# A minibinder on the surface of a sesame Yippee-like protein

The binder covered a patch of strands and loops on the Yippee-like protein from Sesamum, where aromatic and aliphatic side chains lay among charged ones. It was 93 residues long and made contact mainly through its first helix.

Target: MARTGLVVFNQEYPDYYMCKSCRTHIALAEDFISIDADTELIGATFDKAVNLRVDGPVHHREVAGKTVVDIYCVNCDDKLGWRYIHVNGEEIALEDDNVRLRMKKLVRKYSNQILDAETMSPVREDP

Starting binder: SAEERALEKHIAFLKMVLKVASYFLGDLTSYIGYLKRAIKRVKASGAPGAEEEEKELRRKLRQTKRRKKNGIKIYKSLVRELRRVIRRLKRVR

Backbone model:
């Protein structure tokens, strides 16, 4: 049963990312800023995303000189990545409040297919 | 050997990162095209608010072009790293 108040991307947006676990919509492909392999995991940073629960200020932590806070899918509570709280000026494309999502936690709607966001392989609709 | 296996794993990972990066660069390229077309339509319309809408679209276009340039820089850096690891693997074998 879908949660009340979830944002749903419509057919006007043909390319977007979803939580791999529950298919809740998370981010539009057009809001992509940059990619990194920090922490030996592929992460993509977006300037905005939806349907996320953000941990409170007591859980702020430092990663590579940046202050971050973990973020979770609001529907299934799976950990999806982090939000940047403070970045120094050395990262040209990166700004405060940007959201870094772990590609292994996402699937991508691409045309009529759903693809694993990390491998870009088709994902079975029914396990 | 352990070193050989670790280098092979790193190469496979870098190839995966490059594949993901190439899809994102395609996304940015597609969005630039969309923004250019949207600007043309807004200019031709002459509708109320068209000037402000065009200004916002041009802001997004500049931003997206910057993101694409940065993404290309990252992509090239990853290619250089991949080449480095491949050369190291050849020396270990």
């Amino acid at each position: 049963m879908a949660r009340t108040g979830l944002v749903v991307f419509n057919q006007e947006y043909p390319d977007y990312y979803m939580c791999k676990s529950c298919r809740t919509h998370i981010a539009l492909a057009e809001d992509f800023i940059s990619i990194d392999a920090d922490t030996e995991l592929i992460g993509a940073t977006f300037d905005k995303a939806v349907n996320l629960r953000v941990d409170g200020p007591v859980h702020h932590r430092e990663v590579a000189g940046k202050t971050v806070v973990d973020i979770y899918c609001v529907n299934c509570d799976d950990k999806l990545g982090w939000r940047y709280i403070h970045v120094n000026g050395e990262e040209i494309a990166l700004e405060d409040d940007n959201v870094r999502l772990r590609m292994k936690k996402l699937v991508r709607k691409y045309s009529n297919q759903i693809l694993d966001a990390e491998t870009m392989s088709p994902v079975r609709e029914d396990p | 050997s352990a070193e050989e296996r670790a280098l092979e794993k790193h190469i496979a990972f870098l190839k995966m990162v490059l594949k993901v990066a190439s899809y994102f660069l395609g996304d940015l390229t597609s969005y630039i095209g969309y923004l250019k077309r949207a600007i043309k339509r807004v200019k031709a319309s002459g509708a109320p608010g068209a000037e402000e809408e065009e200004k916002e679209l041009r802001r997004k276009l500049r931003q997206t072009k910057r993101r694409k340039k940065n993404g290309i820089k990252i992509y090239k850096s990853l290619v250089r790293e991949l080449r480095r690891v491949i050369r190291r693997l050849k020396r270990v074998r």

Every structure and binding outcome here was computed, not measured. Each design added mutations to the incumbent, the best binder so far, and was compared with it.

## The acidic rim and the patch around target M120

The first design combined Y31N and R67I. Binder Y31 had rested against target E30, while R67 had touched target I33 and formed a salt bridge with D47. One would expect this variant to bind much more weakly than the starting binder. It had no reliable modelled pose. Losing the ring, the charge or both may have loosened this rim.

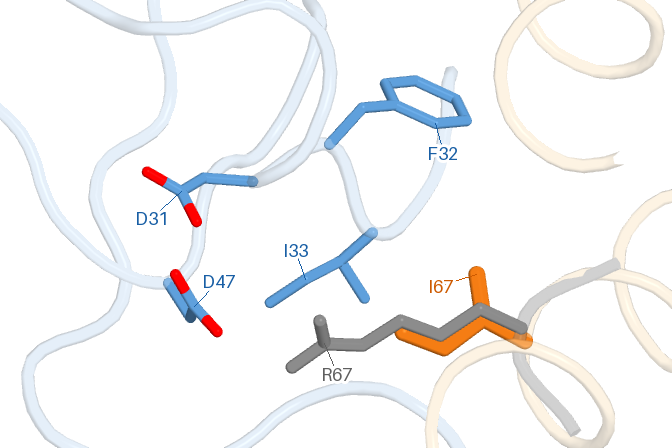
R67I, overlaid on the earlier pose, near target I33 and D47, with the old side chain gray, the new one orange and target residues blue. Each close-up shows one of several predicted models, with close polar atoms joined by dashes; a bond that most other predictions lack is treated as absent in the text.

Y23F removed the hydroxyl from a binder ring that lay against target M120. Once it was made, the predicted interaction was strengthened, and this design became the incumbent. F23 kept M120 and also reached target Y110 and L115, although binder R67 no longer packed against target D47. The less polar ring probably settled more easily among these hydrophobic neighbours.

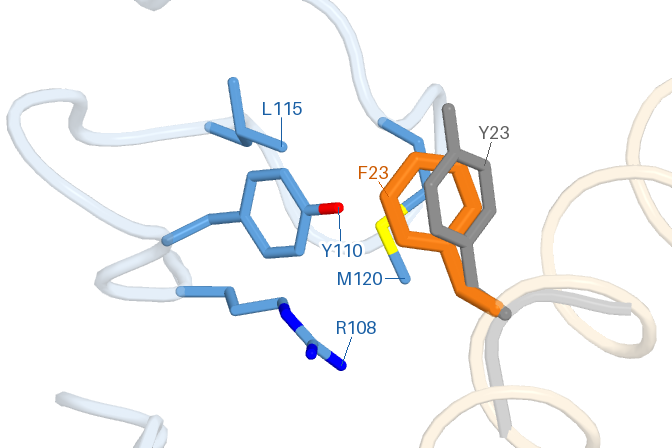
Y23F with target R108, Y110, L115 and M120.

## The hydrophobic centre and its borders

Next came F24Y with I74M. Binder F24 had nestled among target Y17, F32, A44, F46 and M103, whereas I74 only grazed target I35. With both in place, the binder was predicted to bind far worse. No dependable pose emerged. Burying a hydroxyl in an oily pocket could be costly, but I74M may have contributed.

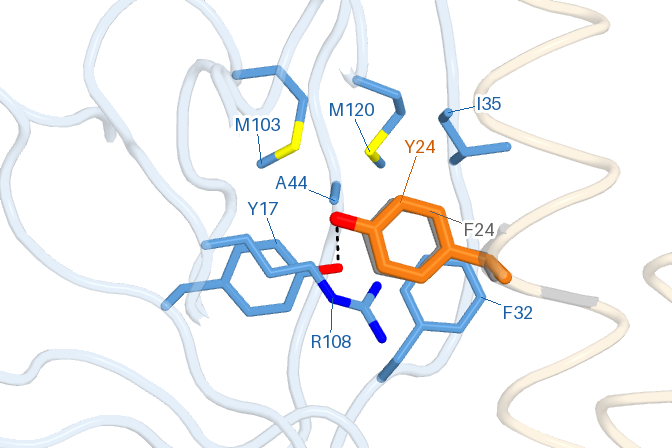
F24Y with target Y17, F32, A44 and M103.

D27S was paired with G71L. Binder D27 had touched target A29 and formed a salt bridge with R108, but sat near the like-charged D15; G71 had no lasting contact. One would expect this variant to bind more tightly, and both mutations were carried forward. S27 hydrogen-bonded to target D15 and R108, L71 met target F32, and binder F23 gained contact with R108. Relieved repulsion and added hydrophobic contact could each explain the gain.

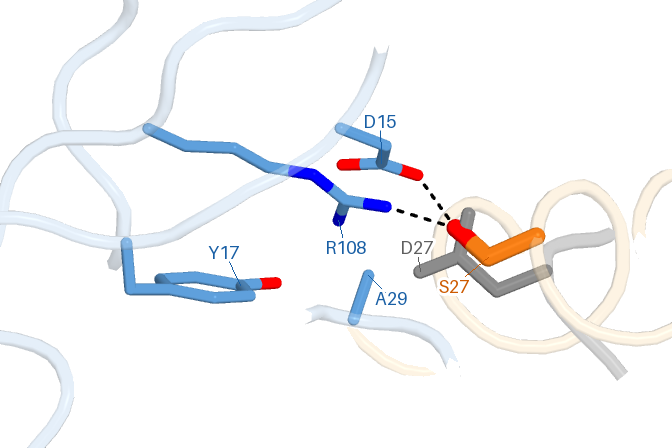
D27S with target D15, Y17, A29 and R108.

M16E and I74N followed. Binder M16 had leaned on target I42 and E118, and I74 had brushed S34 and I35. Once they were made, the predicted interaction stayed about the same, and the incumbent was kept. E16 only skimmed the target, while N74 hydrogen-bonded to the backbone of target I35. Either both positions were tolerant, or the new bond offset lost packing.

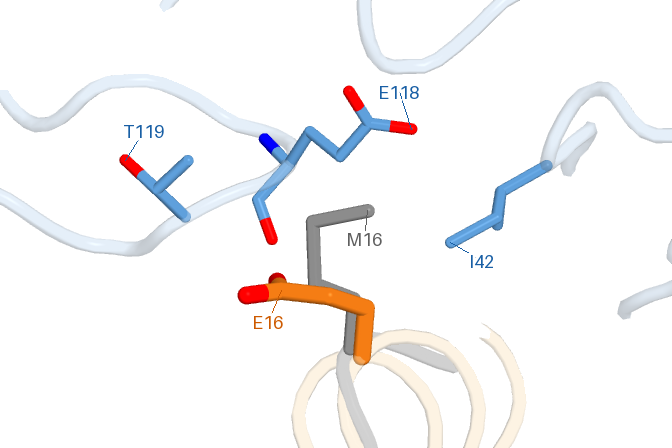
M16E with target I42, E118 and T119.

Another design joined V20S and A21F. Binder V20 had contacted target I35, I42, M103, E118 and M120, and A21 had touched I35. With these in place, predicted binding was much worse. S20 traded its packing for a hydrogen bond to the target's E118 backbone. F21 still met I35, but binder F24 lost target F46. Lost hydrophobic surface, crowding or both were likely responsible.

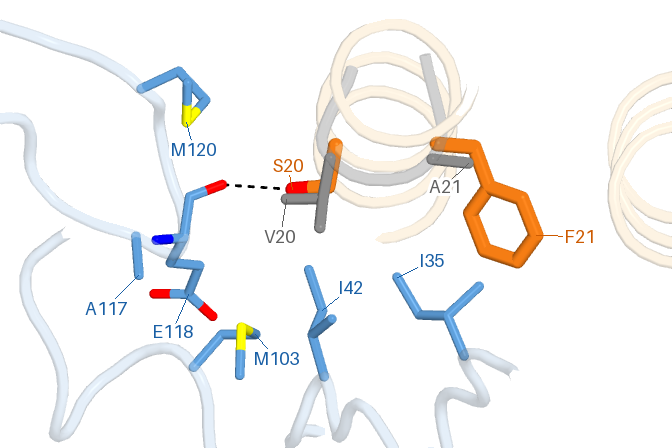
V20S and A21F with target I35, I42, M103 and E118.

F24W enlarged the binder ring held among target Y17, F32, A44, F46 and M103. One would expect this variant to bind more weakly than the incumbent. W24 hydrogen-bonded to Y17 and reached I35 but lost F46, and binder V20 and A21 also lost contacts. The indole probably fitted the pocket only by displacing its neighbours.

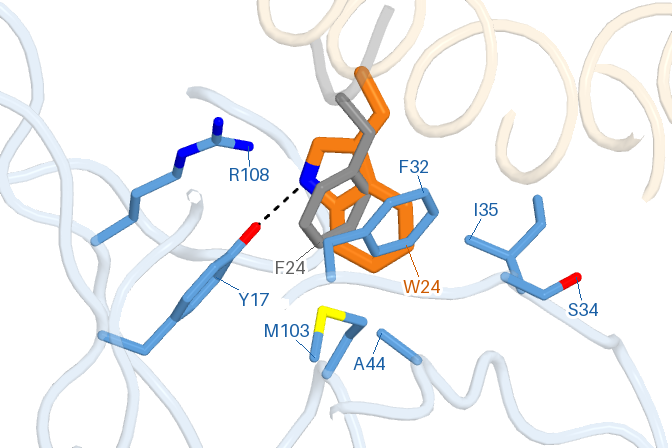
F24W with target Y17, F32, I35, A44 and M103.

F24Y returned alongside R67H, altering that same pocket residue and the arginine that met target I33 and D47. Once these were made, the predicted interaction was severely undermined. The model gave no trustworthy pose. A second failure cast suspicion on Y24, although the shorter, mostly neutral histidine would also be unlikely to keep the salt bridge.

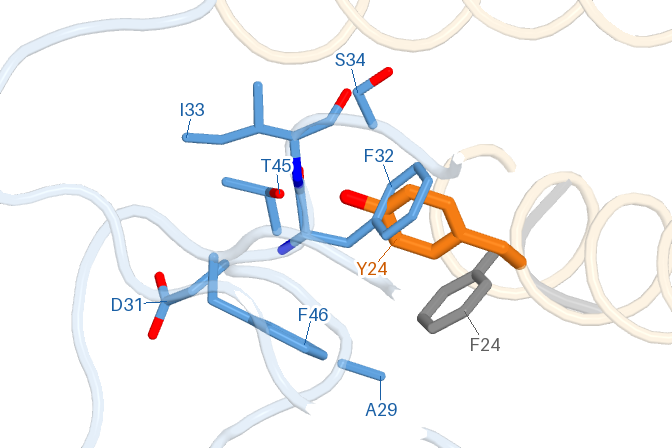
F24Y, overlaid on the earlier pose, near target F32, I33 and F46.

A21Y and Y31R replaced the binder residues touching target I35 and E30, respectively. With both in place, the binder was expected to bind far worse. Y21 hydrogen-bonded to the I35 backbone and R31 formed a salt bridge with E30, yet binder V20 lost target I42, M103 and E118. The bulky tyrosine may have lifted the helix, at a cost the new polar bonds could not repay.

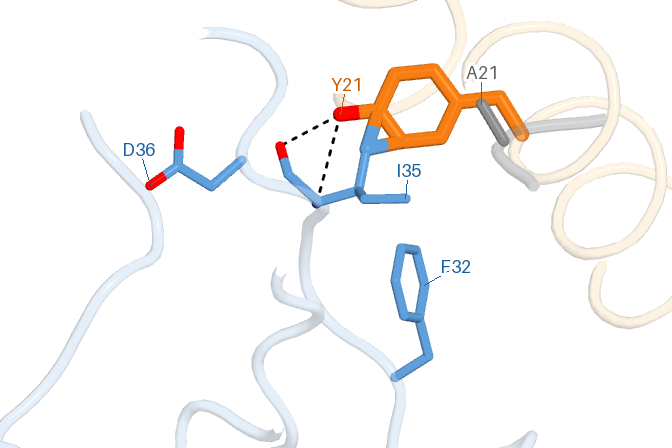
A21Y with target F32, I35 and D36.

## Between target D15 and R108

S27N lengthened the binder side chain that hydrogen-bonded to target D15 and R108. One would expect this variant to bind much more weakly. It yielded no credible pose. Because the similarly sized aspartate had been accommodated, bulk alone was an incomplete explanation; the amide's hydrogen-bonding geometry may have suited the site poorly.

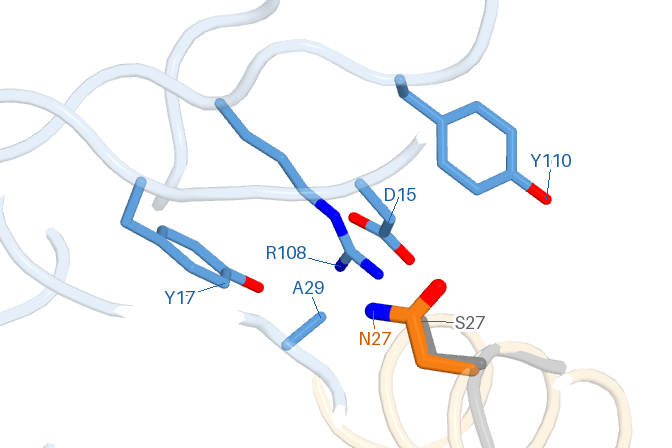
S27N, overlaid on the earlier pose, near target D15, Y17 and R108.

S27R and R67Y changed that serine together with the arginine paired with target D47. Once they were made, the predicted interaction was greatly weakened. The binder could not be placed reliably. R27 would bring a long cation near target R108, and Y67 could not form a salt bridge, so either might have been responsible.

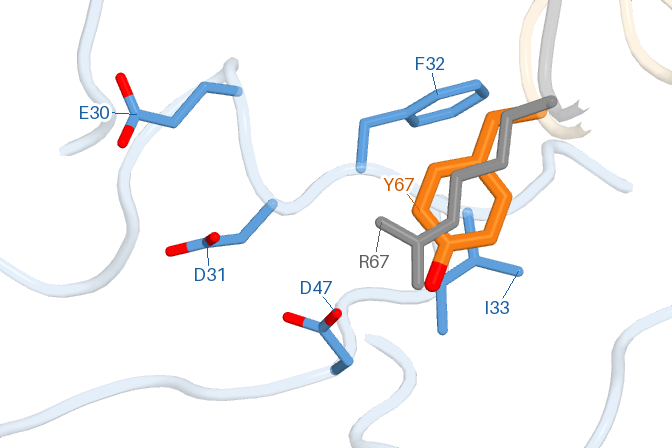
R67Y, overlaid on the earlier pose, near target I33 and D47.

## The second helix and target residues 32 to 35

L71E put a charge on the binder position resting against target F32. With it in place, predicted binding was worse. E71 still touched F32 and both contacted target I35 and hydrogen-bonded to its backbone, but binder V20 lost target M120 and F23 lost R108. Partly burying a carboxylate probably cost more than these additions returned.

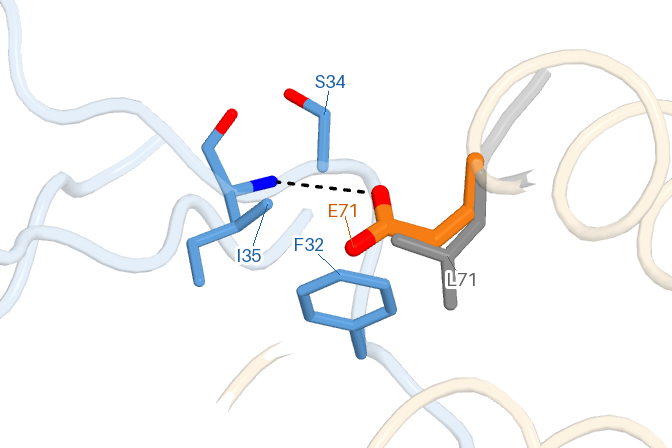
L71E with target F32, S34 and I35.

L71F instead set an aromatic ring at that contact with target F32. One would expect this variant to bind far more weakly. F71 reached both F32 and I35, while binder A21 lost I35 and V20 lost target M103 and M120. The ring may have wedged the first helix away, suggesting that shape mattered here as well as hydrophobicity.

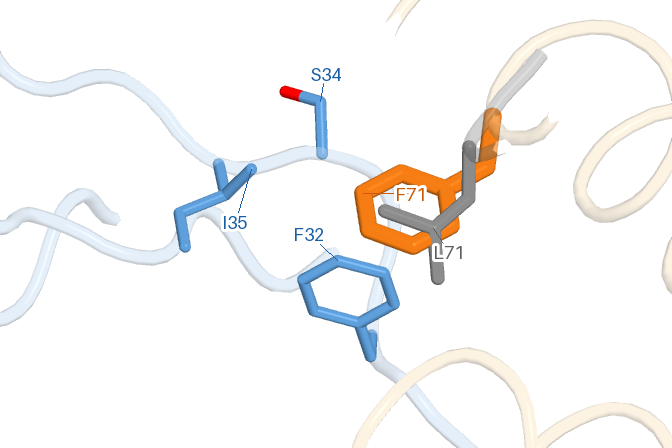
L71F with target F32, S34 and I35.

A21E was combined with N70Y. Binder A21 had sat against target I35, and N70 had made glancing contact with target S34. Once both were made, the predicted interaction was sharply undermined. E21 remained against I35, Y70 reached target I92 and A93, and binder V20 and F23 each lost contact area. A charge beside I35 was a plausible liability, though its effect was not isolated.

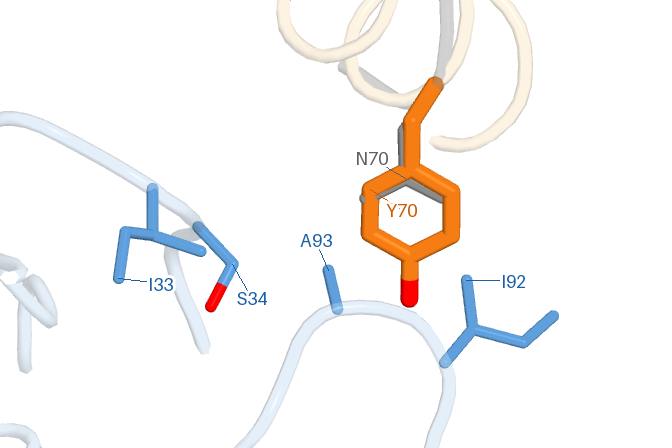
N70Y with target I33, S34, I92 and A93.

N70L alone replaced the binder asparagine that skirted target S34. With it in place, the binder was predicted to bind worse. L70 scarcely reached target I92 and A93, and binder V20 lost target M120. These small shifts did not clearly explain the decline.

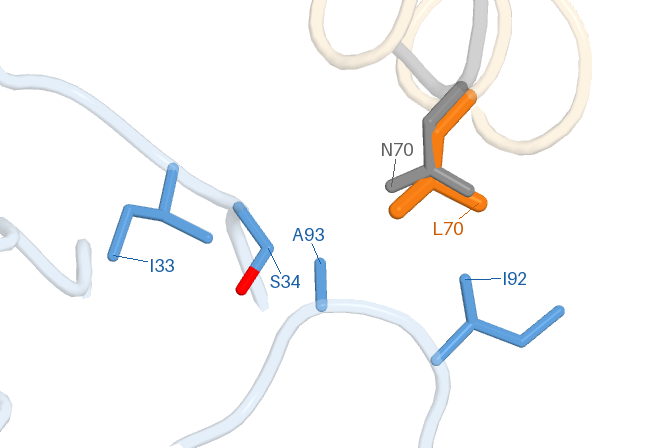
N70L with target I33, S34, I92 and A93.

## The neighbouring rings on the first helix

F23W and F24V enlarged the binder ring against target R108, Y110 and M120 and shrank the one in the pocket around target F32 and F46. One would expect this variant to bind much more weakly. No convincing pose was found. Valine probably underfilled the pocket, and tryptophan may have crowded its own site.

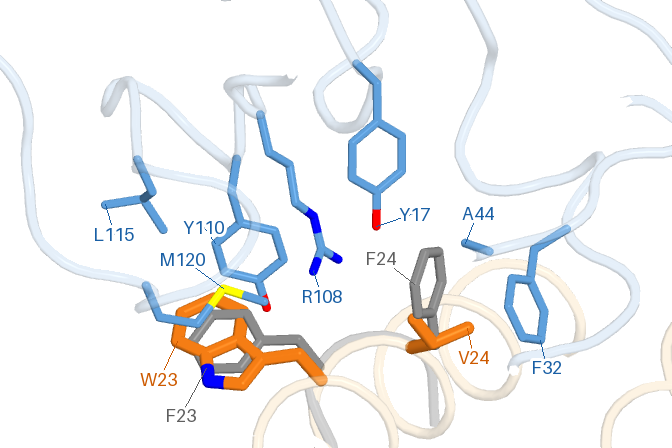
F23W and F24V with target Y17, F32, R108, Y110 and M120.

## The whole interface

The best design carried Y23F, D27S and G71L. It had a confidently modelled interface and was predicted to bind far better than the start.

Final binder: SAEERALEKHIAFLKMVLKVASFFLGSLTSYIGYLKRAIKRVKASGAPGAEEEEKELRRKLRQTKRRKKNLIKIYKSLVRELRRVIRRLKRVR

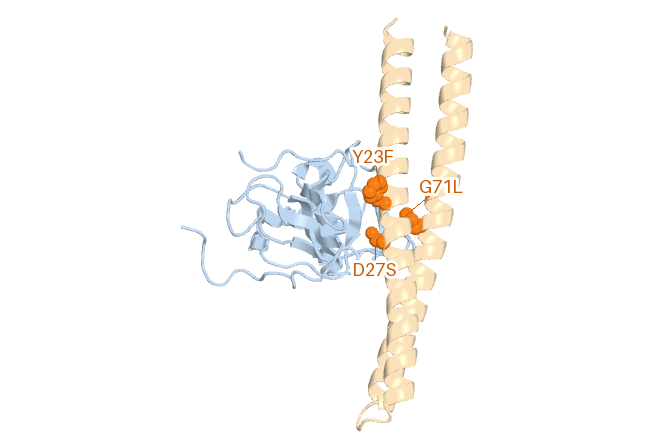
The final complex, with the target pale blue, the binder pale orange and side chains that differ from the start as orange spheres.

The predictions favored a closely fitted hydrophobic face on the binder's first helix: phenylalanine at 24 in the central pocket, phenylalanine at 23 against target Y110 and M120, and compact V20 and A21 beside target I35. Binder F13, V17 and L28 extended that face, and K19 hydrogen-bonded to the target's T119 backbone, though none was varied.

Around it, they favored a small, neutral serine at 27 between target D15 and R108, and leucine at 71 against target F32. Binder Y31, R67 and N70 were best retained, although the first two were only changed in combinations. Positions 16 and 74 appeared more forgiving.

The predictions argued against resizing or adding polarity to F24, putting larger residues at 21, lengthening S27, and placing glutamate or phenylalanine at 71. New hydrogen bonds and salt bridges were poor bargains when they came with lost packing around binder V20.